Substitutions in a nanobody against a Ruminococcus sigma-70 region 4 protein

The target was an RNA polymerase sigma-70 region 4 domain-containing protein from Ruminococcus: MTTTDEVKDYLRQAYKLDRRLQREQRKLEQLQSKVRYVSPSFEGMGGHGSDDKMSKAVADIIERTQRVQELTATYTARYGEIEQAIHSLHDDVLEEVLELRYLQYLKWDKIAERMNYTERHITRLHGIALKKMSVNVLECHP

The starting nanobody, numbered sequentially rather than by an antibody scheme, was: EVQLVESGGGLVQAGGSLRLSCVASGIDISSDLMAWYRQPPGNERDWVATILNGGTGYADSVKGRFTVSRDNAKNTLYLQMNSLEPEDTATYYCWDKKRRIWGQGTLVTVSS

Predicted complex (target, then binder):
Amino acid sequence: MTTTDEVKDYLRQAYKLDRRLQREQRKLEQLQSKVRYVSPSFEGMGGHGSDDKMSKAVADIIERTQRVQELTATYTARYGEIEQAIHSLHDDVLEEVLELRYLQYLKWDKIAERMNYTERHITRLHGIALKKMSVNVLECHP
Amino acid sequence: EVQLVESGGGLVQAGGSLRLSCVASGIDISSDLMAWYRQPPGNERDWVATILNGGTGYADSVKGRFTVSRDNAKNTLYLQMNSLEPEDTATYYCWDKKRRIWGQGTLVTVSS
């Protein structure tokens, strides 16, 4: 028996992975920016220690790039799985509520505005969608 | 109007190659995270490949056979598919993460 809480946790995975991906991309950009500044300053100097810092910076960039690539694969695969699961509802209105909430991360008031419903009606539709998703998730359970 | 349009699908023999294109209009995709997915007949949609600034990623089933790339001047995403196998038969879709939009798909059929 799959509860609506388990369905919410499943649907939230795209958001969690997207946030992690964005954070790792920002860290990579920050490291790349530091190399650019160090490289121009380093051109006019032959200081020891600066070579060690440059080598570590390059190593950190390589490691972070690998993390971003791995996280991109995980996020992209999970996004497709969740999108397909939402579309298995075969109900355009319920699908749109879930897509806007869990794949576009809209707040309830923005979903209501987008769909021309009251917020109360959107949360009612959301509950219906979660219930139907819990049936579909059980069918996918081996 | 904003859209992604895939093309280049068709019938090909096993061992063959195809290059898929995804042309974007109404938006600039040159810095976006873009992906290819595929949906085999009667099956769930599977991730295939992703391209972003700083690199590419591939599903294990296509590594070494498929290459994702883009041409910013043409605002186009590509998927080069080599050594095709019957299990690669699917409708292929491109996807833009920033705007959460899909193309209409292009069918690839690989015969034995």
């Amino acid at each position: 028996m799959t509860t609506t809480d388990e369905v919410k946790d499943y649907l939230r995975q795209a958001y969690k992975l997207d946030r992690r991906l964005q954070r790792e991309q920002r860290k990579l950009e920050q490291l790349q920016s530091k190399v650019r500044y160090v490289s121009p300053s380093f051109e006019g100097m032959g200081g020891h220690g600066s070579d060690d810092k440059m080598s570590k910076a390059v190593a950190d960039i390589i490691e972070r790039t690998q993390r971003v690539q791995e996280l991109t694969a995980t996020y992209t695969a999970r996004y497709g799985e969740i999108e397909q699961a939402i579309h298995s509802l075969h109900d355009d209105v319920l699908e749109e509520v879930l897509e806007l909430r869990y794949l576009q991360y809209l707040k309830w008031d923005k979903i209501a505005e987008r769909m021309n419903y009251t917020e109360r009606h959107i949360t009612r539709l959301h509950g219906i969608a979660l219930k139907k998703m819990s049936v579909n998730v059980l069918e996918c359970h081996p | 109007e904003v859209q992604l349009v895939e093309s280049g699908g068709g019938l090909v023999q096993a061992g063959g190659s195809l290059r898929l294109s995804c042309v974007a209009s109404g938006i600039d995709i040159s810095s976006d995270l873009m992906a290819w997915y595929r949906q085999p007949p009667g099956n769930e949609r599977d991730w295939v490949a992703t391209i972003l600034n700083g690199g590419t990623g591939y599903a294990d089933s296509v590594k070494g056979r498929f290459t994702v790339s883009r041409d910013n001047a043409k605002n186009t995403l590509y998927l080069q598919m080599n050594s095709l196998e019957p299990e690669d038969t699917a409708t292929y879709y491109c996807w833009d993460k920033k705007r959460r939009i899909w193309g209409q798909g292009t069918l690839v059929t690989v015969s034995s």

All structures and binding outcomes described here were computed, not measured.

The first step was G57Q in the binder's CDR2 loop, where Gly57 had no consistent contact with the target. The substitution was predicted to improve binding, and the variant became the baseline, the design on which further changes were built. Gln57 lay against the target's Gln69 and Ala73, probably reaching a stretch of helix that glycine could not. Elsewhere, binder Thr50 gained packing with target Thr76, while binder Trp102 lost a hydrogen bond to target Glu83.

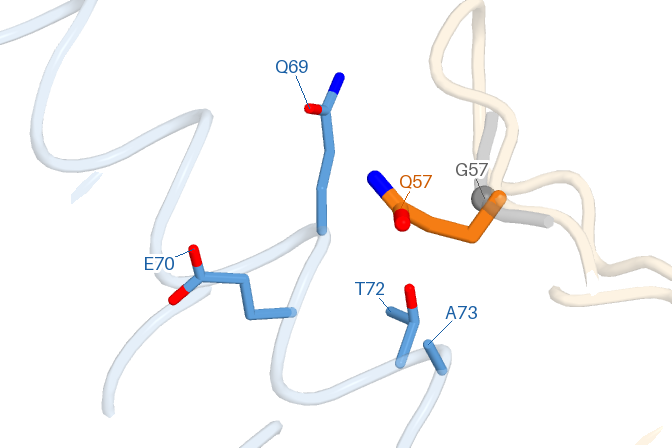
G57Q is shown with the old residue in gray, the new side chain in orange, and target residues Gln69, Glu70, Thr72 and Ala73 in blue. The close-ups each come from a single predicted structure, whose polar contacts are dashed; the text follows the consensus of the predictions, so the two can differ.

Next came K97Y in CDR3. The binder's Lys97 formed a salt bridge with target Asp18 and rested against target Tyr75. Computed binding went down sharply. Tyr97 still touched both residues and even hydrogen-bonded to Asp18, which suggests that a neutral hydrogen bond was a poor replacement for the charge pair.

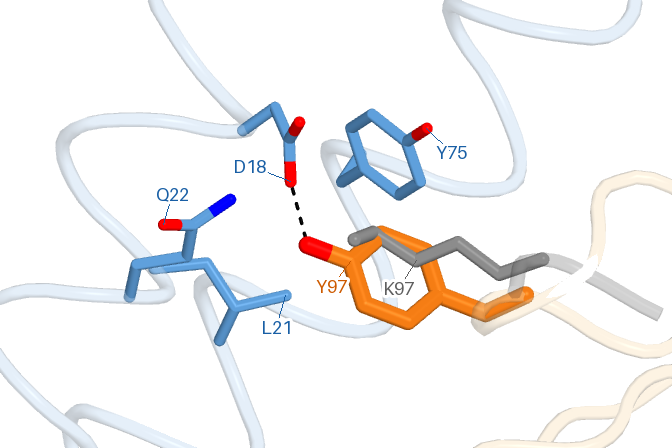
K97Y is shown beside target residues Asp18, Leu21, Gln22 and Tyr75.

K97P replaced the same lysine, the partner of target Asp18 and Tyr75. This variant was predicted to bind far worse than the baseline, and it could not be placed reliably on the target. Proline has neither the charge nor the reach of lysine, and its ring may also have distorted the loop.

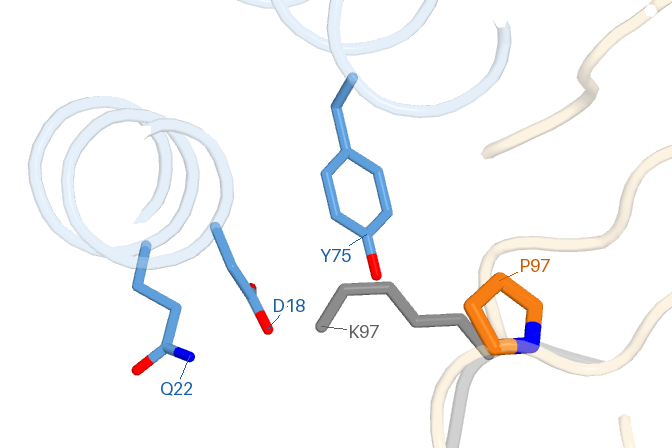
K97P is overlaid on the baseline pose, near target Asp18, Gln22 and Tyr75.

The following step combined S30G/N53L/Q57G. Binder residues Ser30 and Asn53 had no stable partners on the target, whereas Gln57 touched its Gln69 and Ala73. The combination was expected to reduce affinity greatly, and no dependable binding geometry emerged. Undoing the earlier glutamine substitution plausibly contributed, but the other two changes could also have disturbed their loops.

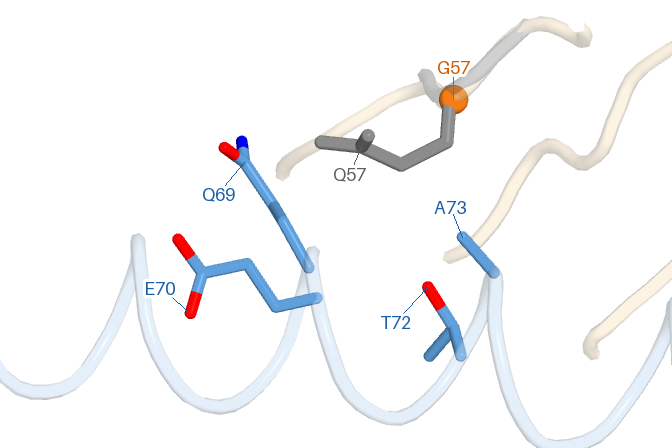
Q57G is overlaid on the baseline pose, near target Gln69, Glu70, Thr72 and Ala73.

A35N changed a small residue at the end of the binder's CDR1, where Ala35 sat against target Thr76. It was predicted to destabilize the complex severely. The binder's position became uncertain, but a likely explanation is that a space suited to a methyl group could not take a larger, polar amide.

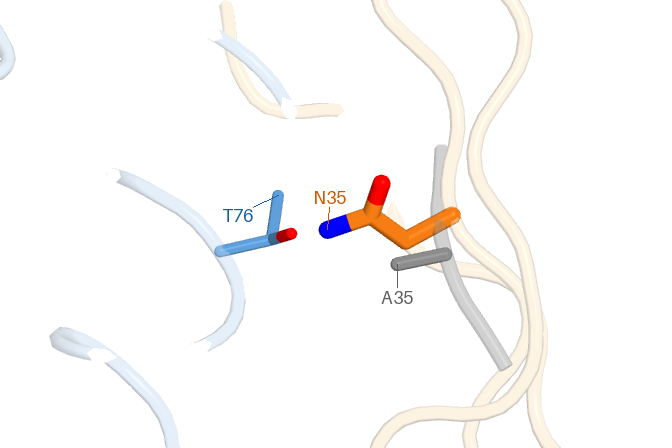
A35N is shown with target Thr76.

L52N/K97Y/R100M altered two binder loops at once. Leu52 touched target Thr72, and Lys97 held target Asp18 and Tyr75. Arg100 also formed a salt bridge with Asp18, besides hydrogen-bonding to the backbone of target Leu103 and contacting Gln104. Computed binding fell far below the baseline. The nanobody adopted a different pose, with Asn52 hydrogen-bonded to target Gln69, Tyr97 against target Ile61 and Met100 against target Val58. Losing both positive charges near Asp18 may have released CDR3 from its original site.

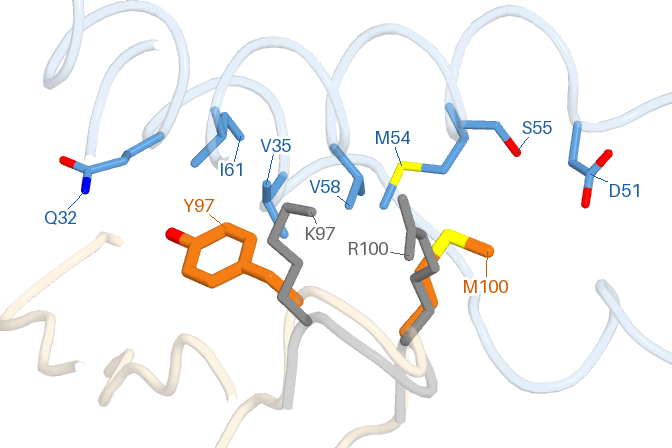
R100M and K97Y are shown with the earlier binder overlaid on the new pose, among target residues including Met54, Ser55, Val58 and Ile61.

T50G removed a CDR2 side chain that both touched target Thr76 and hydrogen-bonded to it. The variant was predicted to bind better and became the baseline. Gly50 made no lasting contact itself, but binder Leu33 gained contacts with target Tyr75 and Thr76, and binder Gln57 reached target Thr72, while binder Trp102 lost its packing with target Tyr79. Removing the branched threonine may have let its neighbors settle closer to the helix, outweighing the lost hydrogen bond.

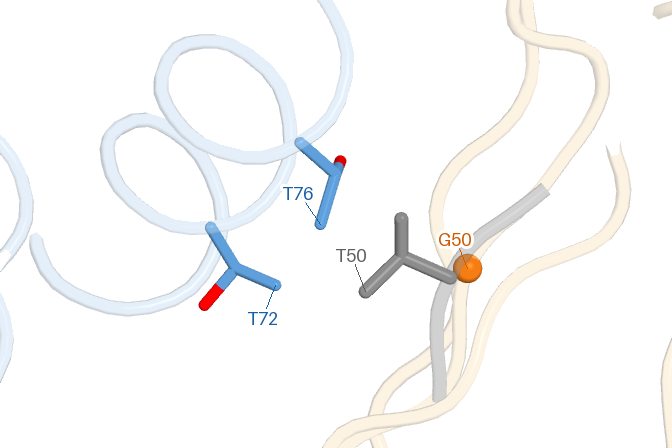
T50G is shown with target Thr72 and Thr76.

R99Y/R100F exchanged two CDR3 arginines for aromatic residues. Arg99 had no regular target contact, while Arg100 engaged the target's Asp18, Tyr79 and Leu103 backbone in this baseline. The pair was expected to enhance affinity and was carried forward. Phe100 lay against target Tyr79 and Gln104, and Tyr99 found no consistent partner. Nonpolar packing at position 100 may have made up for the lost salt bridge and hydrogen bond, although neither substitution was tested alone.

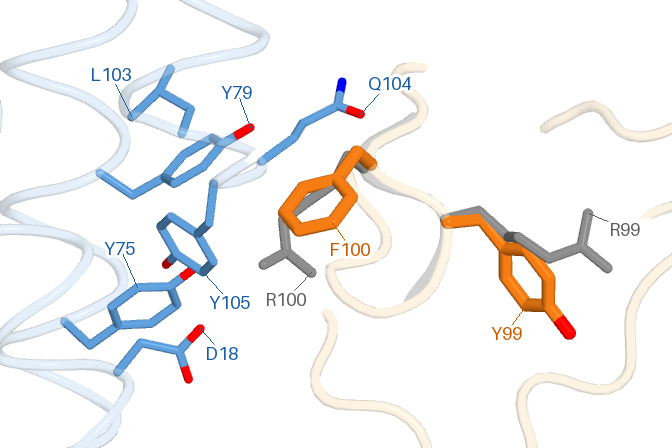
R99Y and R100F are shown with target residues including Asp18, Tyr79, Leu103 and Gln104.

F100D then put a short, acidic side chain in place of the ring that contacted target Tyr79 and Gln104. It was predicted to impair binding badly, and no trustworthy pose was found. Aspartate offered little surface for packing, and its negative charge was probably unwelcome near target Asp18.

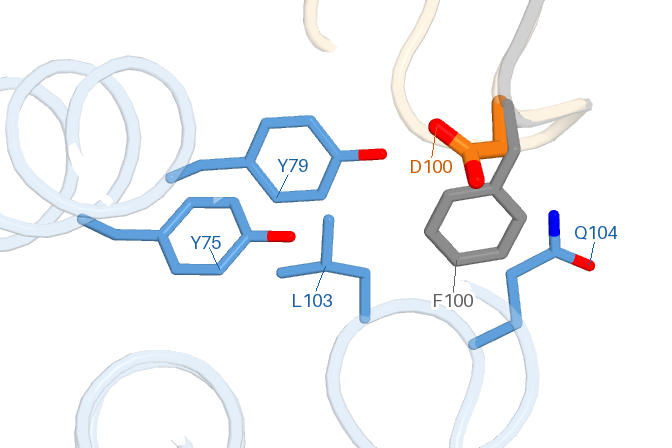
F100D is overlaid on the baseline pose, near target Tyr75, Tyr79, Leu103 and Gln104.

Q57K/K97Y added a positive charge to CDR2 and removed one from CDR3. Gln57 had been touching target Gln69, Thr72 and Ala73, and Lys97 target Asp18 and Tyr75. Computed binding dropped steeply, leaving the arrangement of the complex unresolved. K97Y alone had been very costly earlier and could account for this result, so the step revealed little about lysine at position 57.

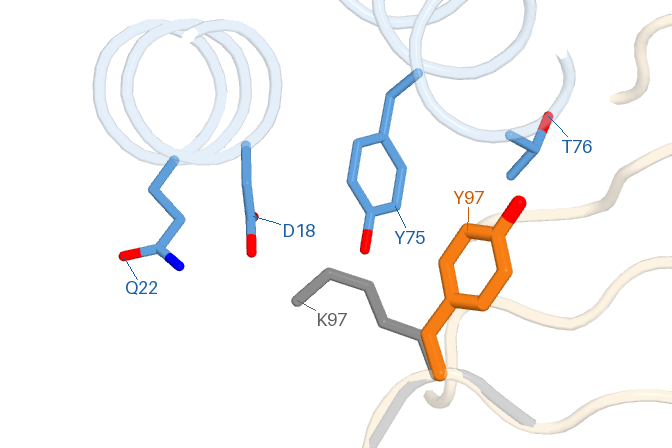
K97Y is overlaid on the baseline pose, near target Asp18, Gln22, Tyr75 and Thr76.

With A35E, the binder alanine facing target Thr76 became a glutamate. The substitution was expected to reduce affinity by a wide margin, and the model gave no reliable contacts. As with asparagine, the likely problem was a larger, polar group in a tight space, here with the added cost of burying a charge.

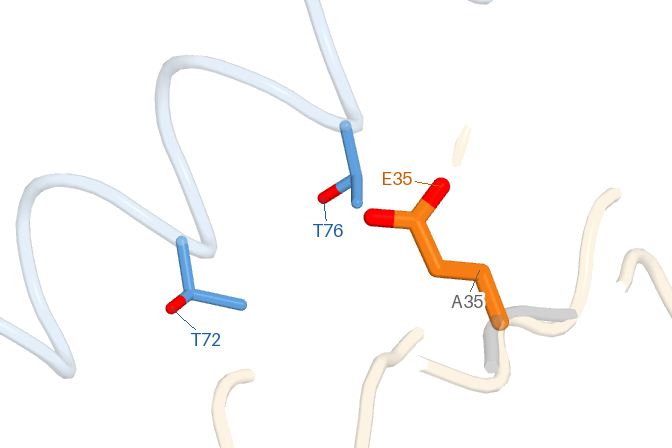
A35E is overlaid on the baseline pose, near target Thr72 and Thr76.

The next step was G50A/T56G/F100L. In the binder, Gly50 had no persistent contact, Thr56 only grazed target Gln69, and Phe100 leaned on target Tyr79 and Gln104. Together the substitutions were predicted to stabilize the complex, and all three entered the baseline. Ala50 touched target Thr76, Gly56 had no regular partner, and Leu100 kept the phenylalanine's contacts. Binder Arg45 gained a hydrogen bond to the backbone of target Gly80, while binder Gln57 lost touch with target Thr72. Alanine may have restored packing without threonine's bulk, but the gain cannot be assigned to any one change.

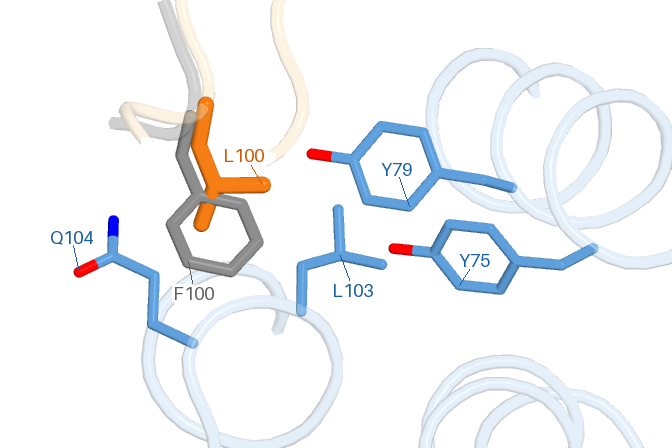
F100L is shown with target Tyr75, Tyr79, Leu103 and Gln104.

L33I/L100K replaced two binder leucines: Leu33 in CDR1, which touched target Thr72 and Thr76, and Leu100, which touched target Tyr79 and Gln104. Computed binding was essentially unchanged, so the baseline stayed. On the target, Ile33 kept Thr72 and traded Thr76 for Leu21, while Lys100 lay along Tyr79 and Leu103 and hydrogen-bonded to the latter's backbone. Lysine's long carbon chain could plausibly pack much as leucine did, though the two changes might also have offset each other.

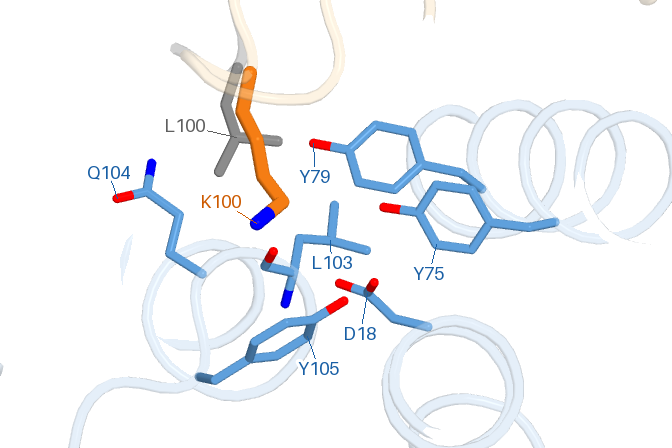
L100K is shown with target residues including Asp18, Tyr79, Leu103 and Gln104.

In A50G/L52F, both changes fell in CDR2. Ala50 contacted target Thr76, and Leu52 lightly brushed target Leu21, Gln25, Val68 and Thr72. The variant was predicted to bind worse. Phe52 packed against the last three of those residues, but Gly50 no longer held Thr76. Either the missing methyl group or the bulkier ring could have been responsible, and the contacts alone did not settle which.

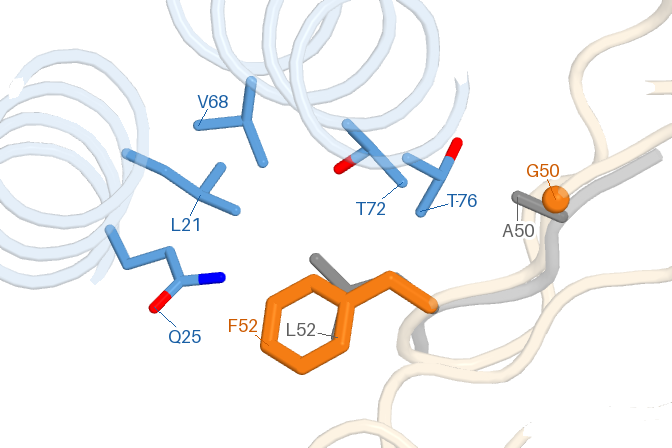
A50G and L52F are shown with target Leu21, Gln25, Val68, Thr72 and Thr76.

L33Y introduced an aromatic ring where the binder's leucine met target Thr72 and Thr76. It was predicted to destabilize the complex greatly, with no well-defined docking position. Since isoleucine had been tolerated here alongside L100K, tyrosine was probably too large or too polar for the site.

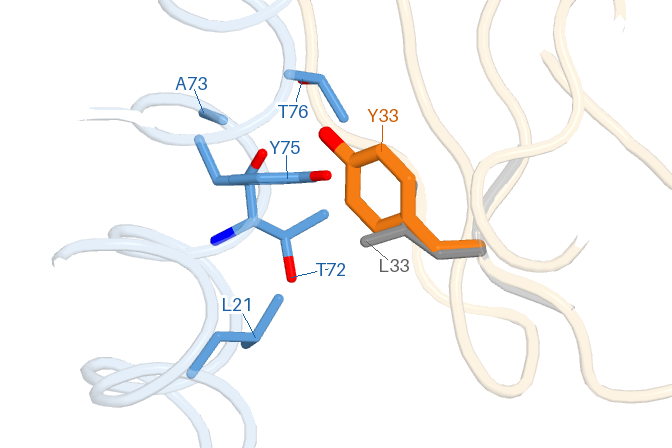
L33Y is overlaid on the baseline pose, near target residues including Leu21, Thr72 and Thr76.

W95V/K97I/L100Y changed three contact residues in CDR3. Trp95 rested on target Tyr75 and Tyr79, Lys97 engaged target Asp18 and Tyr75, and Leu100 met target Tyr79 and Gln104. The set was predicted to impair binding heavily and was not kept. No convincing pose remained. Giving up both a broad aromatic surface and the salt bridge was a likely cause, though the individual effects could not be separated.

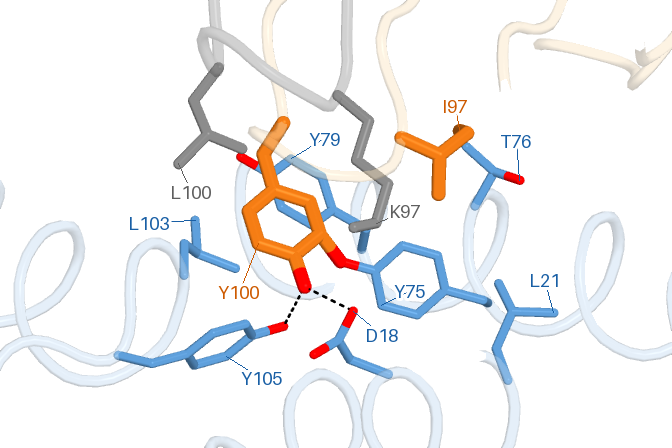
K97I and L100Y are shown with target residues including Asp18, Tyr75, Tyr79 and Leu103.

The best design overall was the baseline reached with G50A/T56G/F100L. It differed from the starting nanobody by T50A/T56G/G57Q/R99Y/R100L and was predicted to bind far better, with a confidently modelled interface.

Its sequence was: EVQLVESGGGLVQAGGSLRLSCVASGIDISSDLMAWYRQPPGNERDWVAAILNGGGQYADSVKGRFTVSRDNAKNTLYLQMNSLEPEDTATYYCWDKKYLIWGQGTLVTVSS

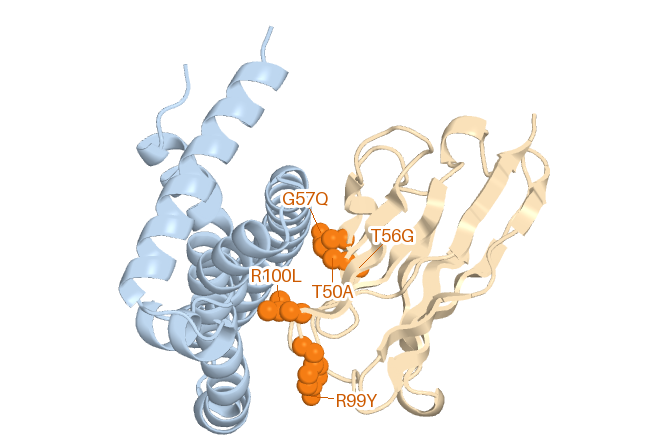
The whole final complex is shown with the target in pale blue, the binder in pale orange and the side chains that differ from the start as orange spheres.

Against this target, the predictions favored a close fit around its Thr76. That meant alanine at binder position 35, a small residue at 50 (alanine in the best design) and a medium aliphatic side chain at 33. Glutamine at 57 extended the interface to target Gln69 and Ala73. The binder's framework also took part, although it was never varied: Tyr37 and Trp47 packed against and hydrogen-bonded to target Thr76, Arg45 formed a salt bridge with target Glu83, and Glu44 and Trp102 touched target Gln84 and Glu83, respectively.

In CDR3, the predictions favored keeping Lys97 paired with target Asp18, since every variant without that lysine had far lower computed binding. Binder Trp95 covered target Tyr75 and Tyr79, though its role was not tested alone. Position 100 was more permissive, accommodating leucine, phenylalanine, lysine or arginine, all able to lie against target Tyr79. The changes to avoid, by these predictions, were replacing Lys97, placing aspartate at 100, putting a larger polar residue at 35, and introducing tyrosine at 33.